Side-chain replacements in a minibinder against an NYN domain-containing protein

The target was an NYN domain-containing protein from unclassified Candidatus Peregrinibacteria.

Target sequence: MDKKERVYVYIDGGNLYHNLKQTNCSSMKFDFKKFVESFVGERKLEGVRYYIGQIKPIDGDKKSQNLHKHQQILFEKLKKAGFYVVRGHIRQIGKIFTEKGVDVRIGIDLVEGAYEDRYDRAILISSDGDLAPAVEMVTRKGKKVEIVGFEHKPSYSLIQKTNTYHSVKKSDLDKFMPEQT

Starting binder sequence: MKKKKKIKKKAIELITKLSKEEFKEFLKFIRNPDDKAKKKFKKGSPLYKALMLYMALGFMGDDDEEAEEEYKLAAKLLEEEEKEEKKKKKKKK

All structures and binding changes described here came from computation, not experiment.

1. The first mutant made the replacements I15M+R31E in the starting design, which served as the reference. Binder I15 had rested against target I108, and binder R31 had formed a salt bridge with target E112. Computed binding went down sharply, and no reliable pose emerged. A glutamate facing E112 probably brought repulsion, and flexible methionine may have fitted I108 less well, but the two effects could not be separated.

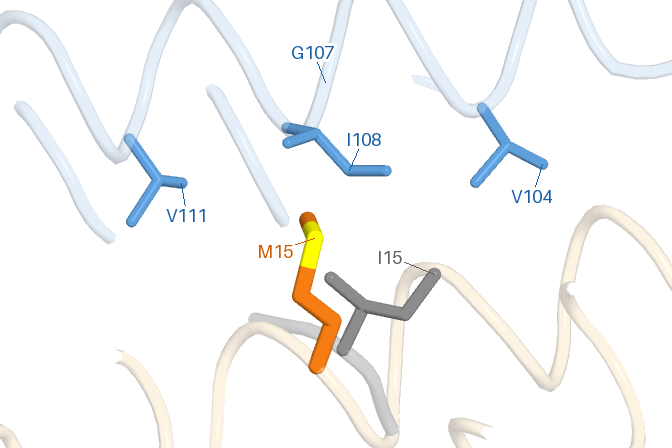
The binder's I15M replacement, with the old side chain in gray, the new one in orange and target V104, G107, I108 and V111 in blue. These views use one predicted model apiece and draw its polar contacts as dashes; the text follows the consensus of the predictions, so the two can differ.

2. K5R+F26Y altered a binder lysine that grazed target D130 and a phenylalanine that lay against target I108. The result was a large drop in computed binding, with no dependable placement of the binder. Since K5R preserved the charge, the likelier cause was the tyrosine hydroxyl, a polar group that is costly to bury beside a hydrophobic side chain.

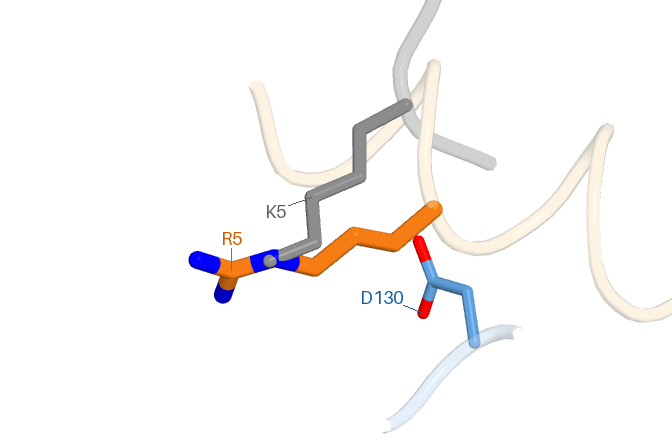
Binder replacement K5R, shown with target D130.

3. In K5Y+A67L, the same lysine near target D130 was replaced along with an alanine in binder helix 5 that had no lasting target contact. Computed binding fell steeply, and the model could not settle on a complex. Both replacements added bulk, which might have crowded the interface or the binder's own helices, but the contacts did not explain the loss.

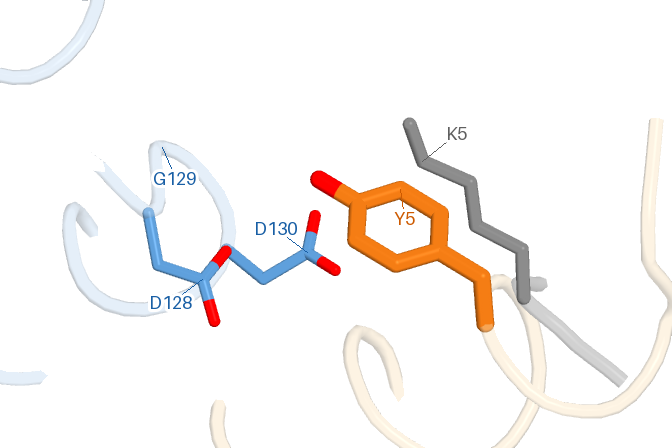
K5Y laid onto the reference pose, with target D128, G129 and D130.

4. E13A+F26Y shortened a helix 1 glutamate that leaned on target P133 and again added a hydroxyl to the ring beside target I108. Computed binding went far down, leaving no trustworthy pose. F26Y had now accompanied a large loss with two different partners. That strengthened the inference that this position needed a wholly nonpolar ring, although the replacement was never tested alone.

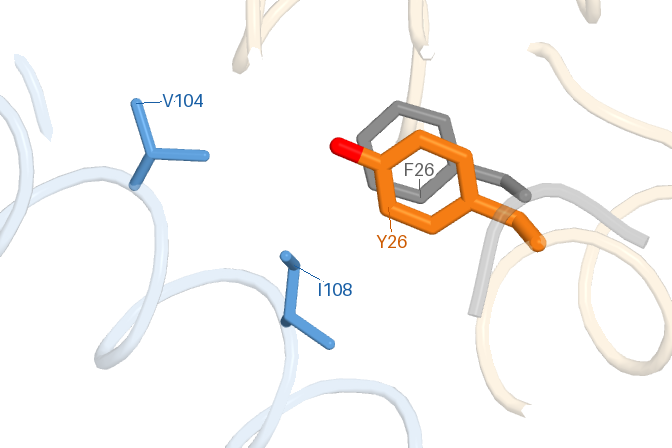
Binder replacement F26Y, shown with target V104 and I108.

5. The next mutant was Y54L+E66L. Y54, in binder helix 4, had hydrogen-bonded to target H89 and covered target V104 and I108, whereas binder E66 had no regular partner on the target. Computed binding went down. In a shifted pose, L54 touched target I96 and V104, and binder K8 also reached V104. These gains apparently did not make up for the lost hydrogen bond and the ring's reach to I108.

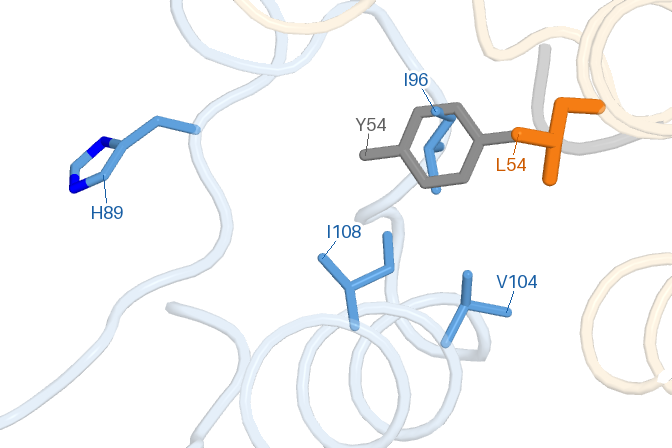
Binder replacement Y54L, with target H89, I96, V104 and I108.

6. K8R+E13K changed two residues of binder helix 1. K8 had made salt bridges to target D103, D128 and D130, and E13 had lain against target P133. Computed binding declined, and the pose was too uncertain to read. Arginine kept the positive charge, but its broad, flat end may have suited the aspartate cluster less than lysine's compact amine. The charge reversal at position 13 could also have been responsible.

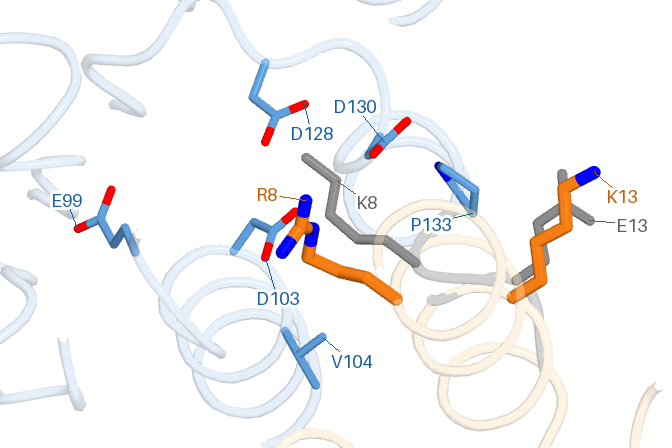
Binder replacements K8R+E13K, with target E99, D103, V104, D128, D130 and P133.

7. Both replacements in F23Q+I30Y fell in binder helix 2. F23 had nestled among target I108, V111, E112 and Y115, while I30 only brushed target H89 and I108. This pair sent computed binding down heavily and gave no credible complex. Polar glutamine was probably a poor substitute for a ring on that largely hydrophobic patch, though the larger residue at position 30 may have contributed.

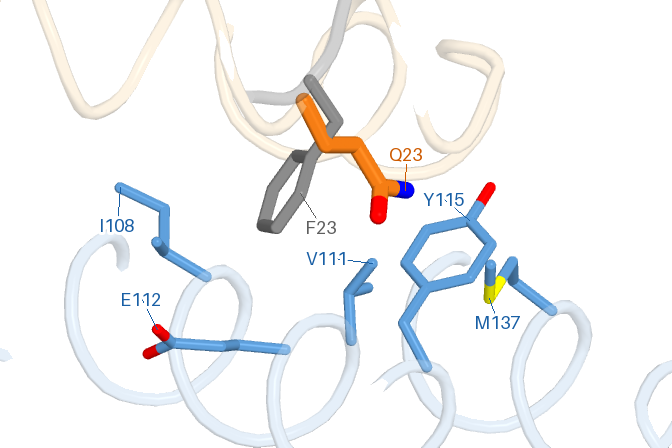
F23Q laid onto the reference pose, with target I108, V111, E112, Y115 and M137.

8. K8P+R31M removed two positive charges from the binder, one paired with target D103, D128 and D130 and the other with target E112. Computed binding dropped a long way, and the binder's position became uncertain. Neither new residue could form a salt bridge. Proline also lacks the backbone amide hydrogen that a helix uses, so it may have distorted helix 1.

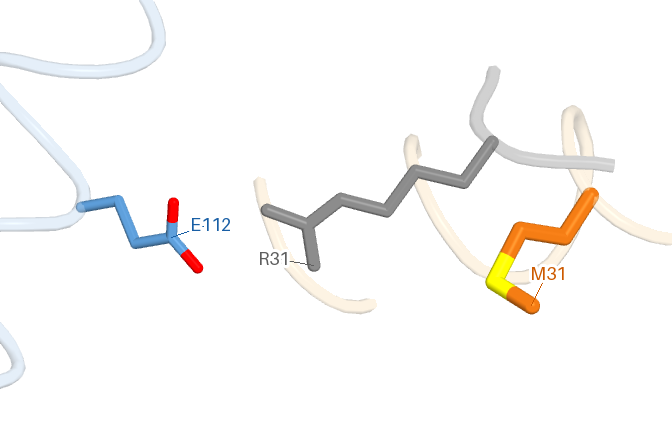
R31M laid onto the reference pose, with target E112.

9. F59L+E66Q, still made on the starting design, replaced a binder loop phenylalanine that touched target R91 and I93 and neutralized a helix 5 glutamate with no persistent target contact. Computed binding went up, and this mutant became the reference. Neither L59 nor Q66 held a steady contact, so the contacts did not account for the gain. A smaller loop residue or one less negative charge may have helped the binder settle.

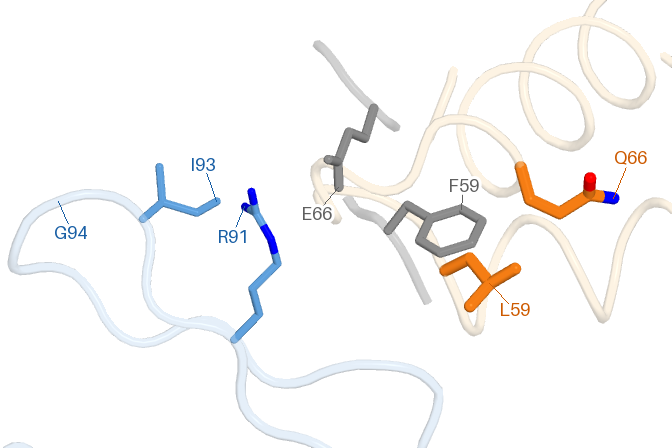
Binder replacements F59L+E66Q, with target R91, I93 and G94.

10. K5D+T16A returned to binder helix 1. In the reference, K5 had no stable target contact, and T16 sat against target P133, A134 and M137. Computed binding rose, and both replacements were carried into the reference. D5 just skimmed target D130, and A16 kept only the P133 contact. Alanine is small, nonpolar and favorable in helices, which may have suited this spot, but the charge reversal at position 5 could have shared the credit.

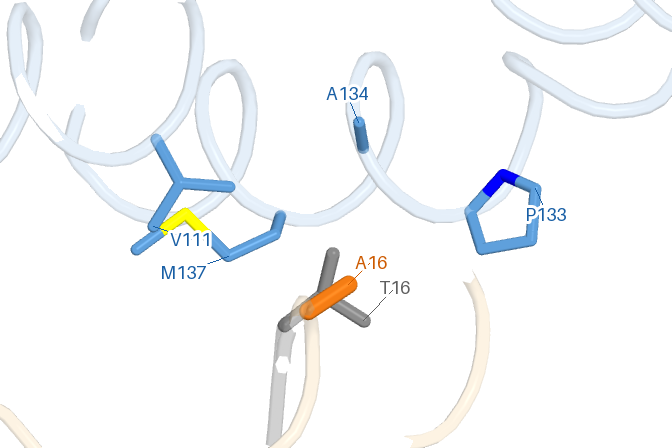
Binder replacement T16A, with target V111, P133, A134 and M137.

11. A16S+L59F added a hydroxyl to the binder alanine beside target P133 and restored phenylalanine in the loop, where leucine had no steady partner. Computed binding went down. The pose moved, with S16 keeping P133 and hydrogen-bonding to the backbone of target A134, while F59 scarcely reached target T98. A new hydrogen bond thus did not guarantee a gain, perhaps because the hydroxyl had to shed water to form it. The returning ring was an equally plausible cause.

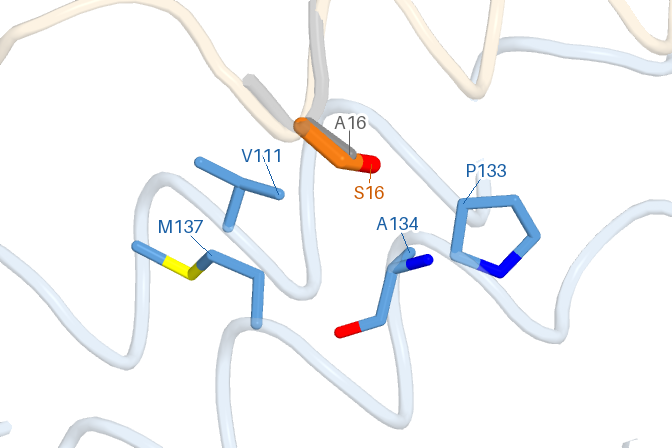
Binder replacement A16S, with target V111, P133, A134 and M137.

12. S19D+M55A changed a binder loop serine in glancing contact with target Y115 and a helix 4 methionine that did not consistently meet the target. Computed binding stayed about level, so the reference was kept. D19 touched Y115 just as lightly, A55 found no partner, and binder I12 lost its contact with target P133. Both replaced positions seemed tolerant, probably because neither contributed much to the interface.

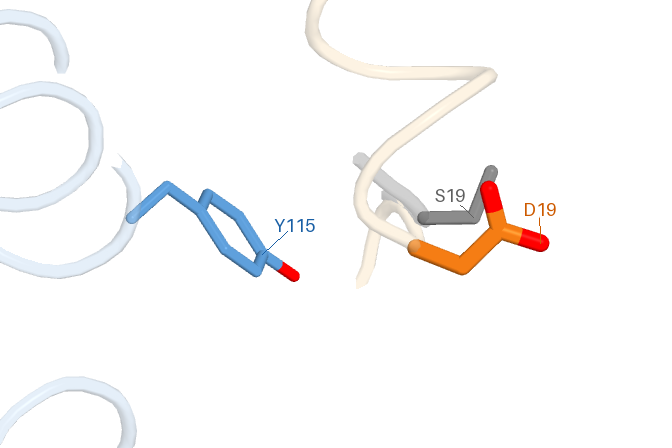
Binder replacement S19D, shown with target Y115.

13. K4V+A74G replaced a helix 1 lysine that stood close to the like charge of target K100, along with a helix 5 alanine lacking any steady target contact. Computed binding went up, making this mutant the new reference. V4 packed against target I96 and the pose shifted. Binder E68 gained a hydrogen bond to the backbone of target G94, and binder Y71 met target I93, while binder I12 left target P133. Trading repulsion for a hydrophobic contact was the likeliest explanation, although A74G may also have helped helix 5 adjust.

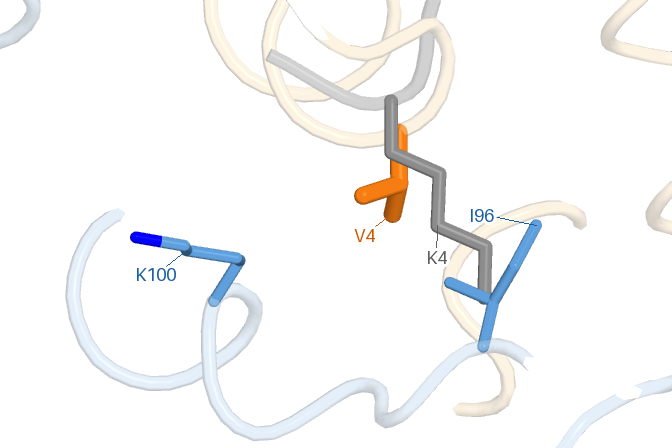
Binder replacement K4V, shown with target I96 and K100.

14. K8M+F23L altered two well-connected binder residues. K8 had lain along target K100 and V104 and bridged to target D103, D128 and D130, while F23 had touched target I108, V111, E112 and Y115. Computed binding fell. M8 preserved the packing but none of the salt bridges, and L23 no longer reached I108, although binder I12 regained target P133. Similar shape or hydrophobicity was apparently not enough to replace the charge, the ring or both.

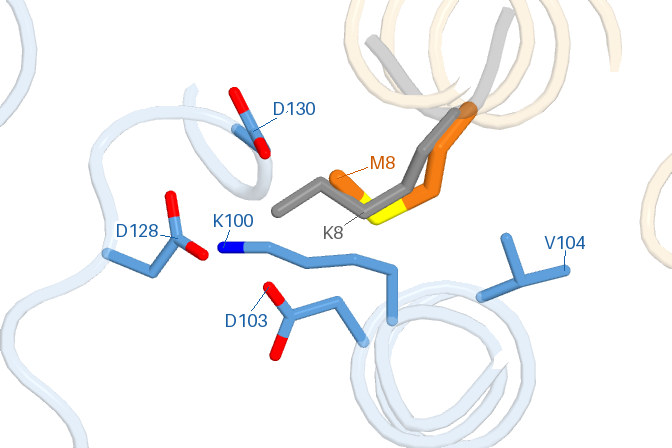
Binder replacement K8M, with target K100, D103, V104, D128 and D130.

15. L27Y+L59I replaced two binder leucines, one in helix 2 against target E112 and one in the loop, by now against target G101. Computed binding was essentially unchanged, and the reference stood. Y27 touched target I108 as well as E112, and I59 kept G101. Binder I30 gained I108 and binder L57 gained target K100 and G101, but binder R31 lost its salt bridge to E112. The extra packing and the lost charge pair may have roughly cancelled.

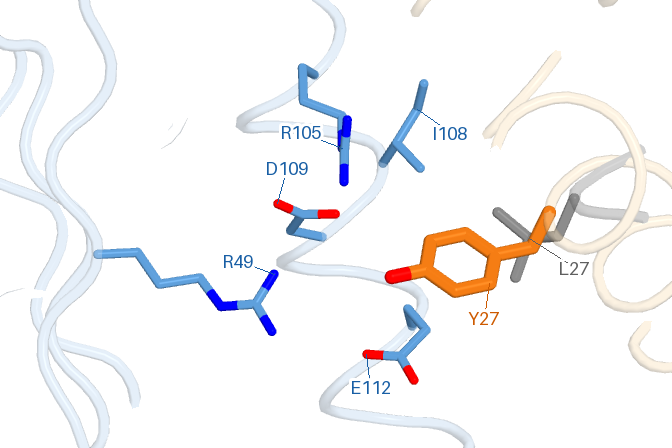
Binder replacement L27Y, with target R49, R105, I108, D109 and E112.

16. L18E+F26W changed a binder loop leucine whose backbone hydrogen-bonded to target Y115, together with the phenylalanine on target I108. Computed binding went down by a wide margin, and no convincing pose remained. Tryptophan, like tyrosine, is larger than phenylalanine and carries a polar group, so a snug nonpolar site would fit all the losses involving position 26. Glutamate could still have made a backbone hydrogen bond, but its charge may have unsettled the loop.

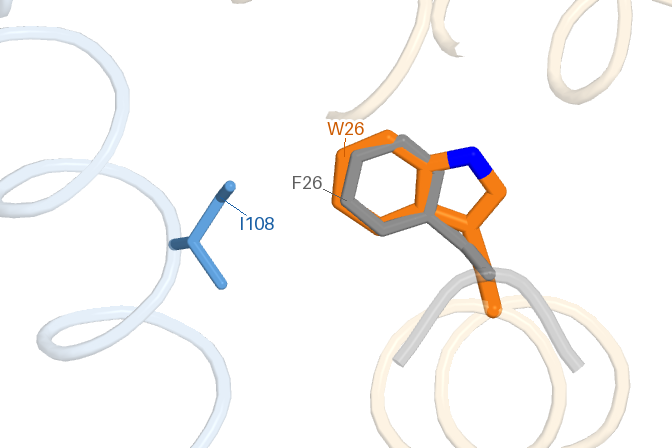
Binder replacement F26W, shown with target I108.

The best design was mutant 13, which carried K4V+K5D+T16A+F59L+E66Q+A74G. Its computed binding was far above that of the starting design, and its interface was predicted with confidence.

Final binder sequence: MKKVDKIKKKAIELIAKLSKEEFKEFLKFIRNPDDKAKKKFKKGSPLYKALMLYMALGLMGDDDEQAEEEYKLGAKLLEEEEKEEKKKKKKKK

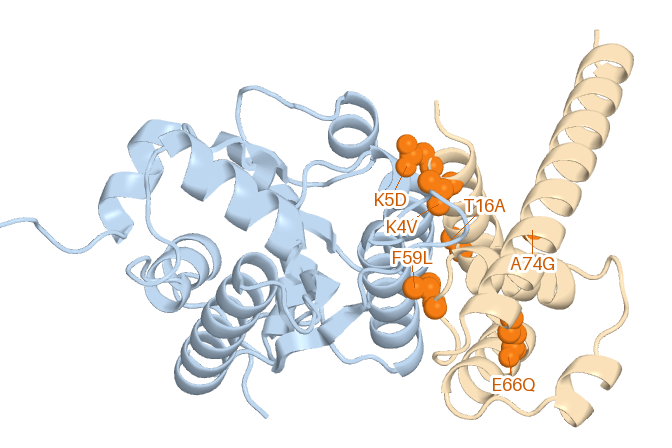
The whole final complex, with the target in pale blue, the binder in pale orange and side chains that differ from the start as orange spheres.

Against this target, the predictions favored a lysine at binder position 8, facing target D103, D128 and D130, next to a hydrophobic face covering target V104, I108 and V111. Binder I12, I15, F23, F26, Y54 and L57 formed that face, with phenylalanine preferred at 23 and 26 and tyrosine at 54. At its edge, binder R31 paired with target E112. In the final model, the binder's loop and helix 5 also held target R91 through D64 and the backbones of G58 and G61, and target I93 through A67 and Y71.

Around this core, the favored design had nonpolar valine at position 4 against target I96, aspartate at 5 in a salt bridge with target K100, small alanine at 16 against target P133, and an aliphatic residue at 59. Because replacements came in pairs, each single-position preference remained an inference. On that footing, the predictions argued against a positive charge near target K100, a negative one at binder position 31, a hydroxyl at 16, larger or more polar rings at 26, and giving up either the lysine at 8 or the ring at 23.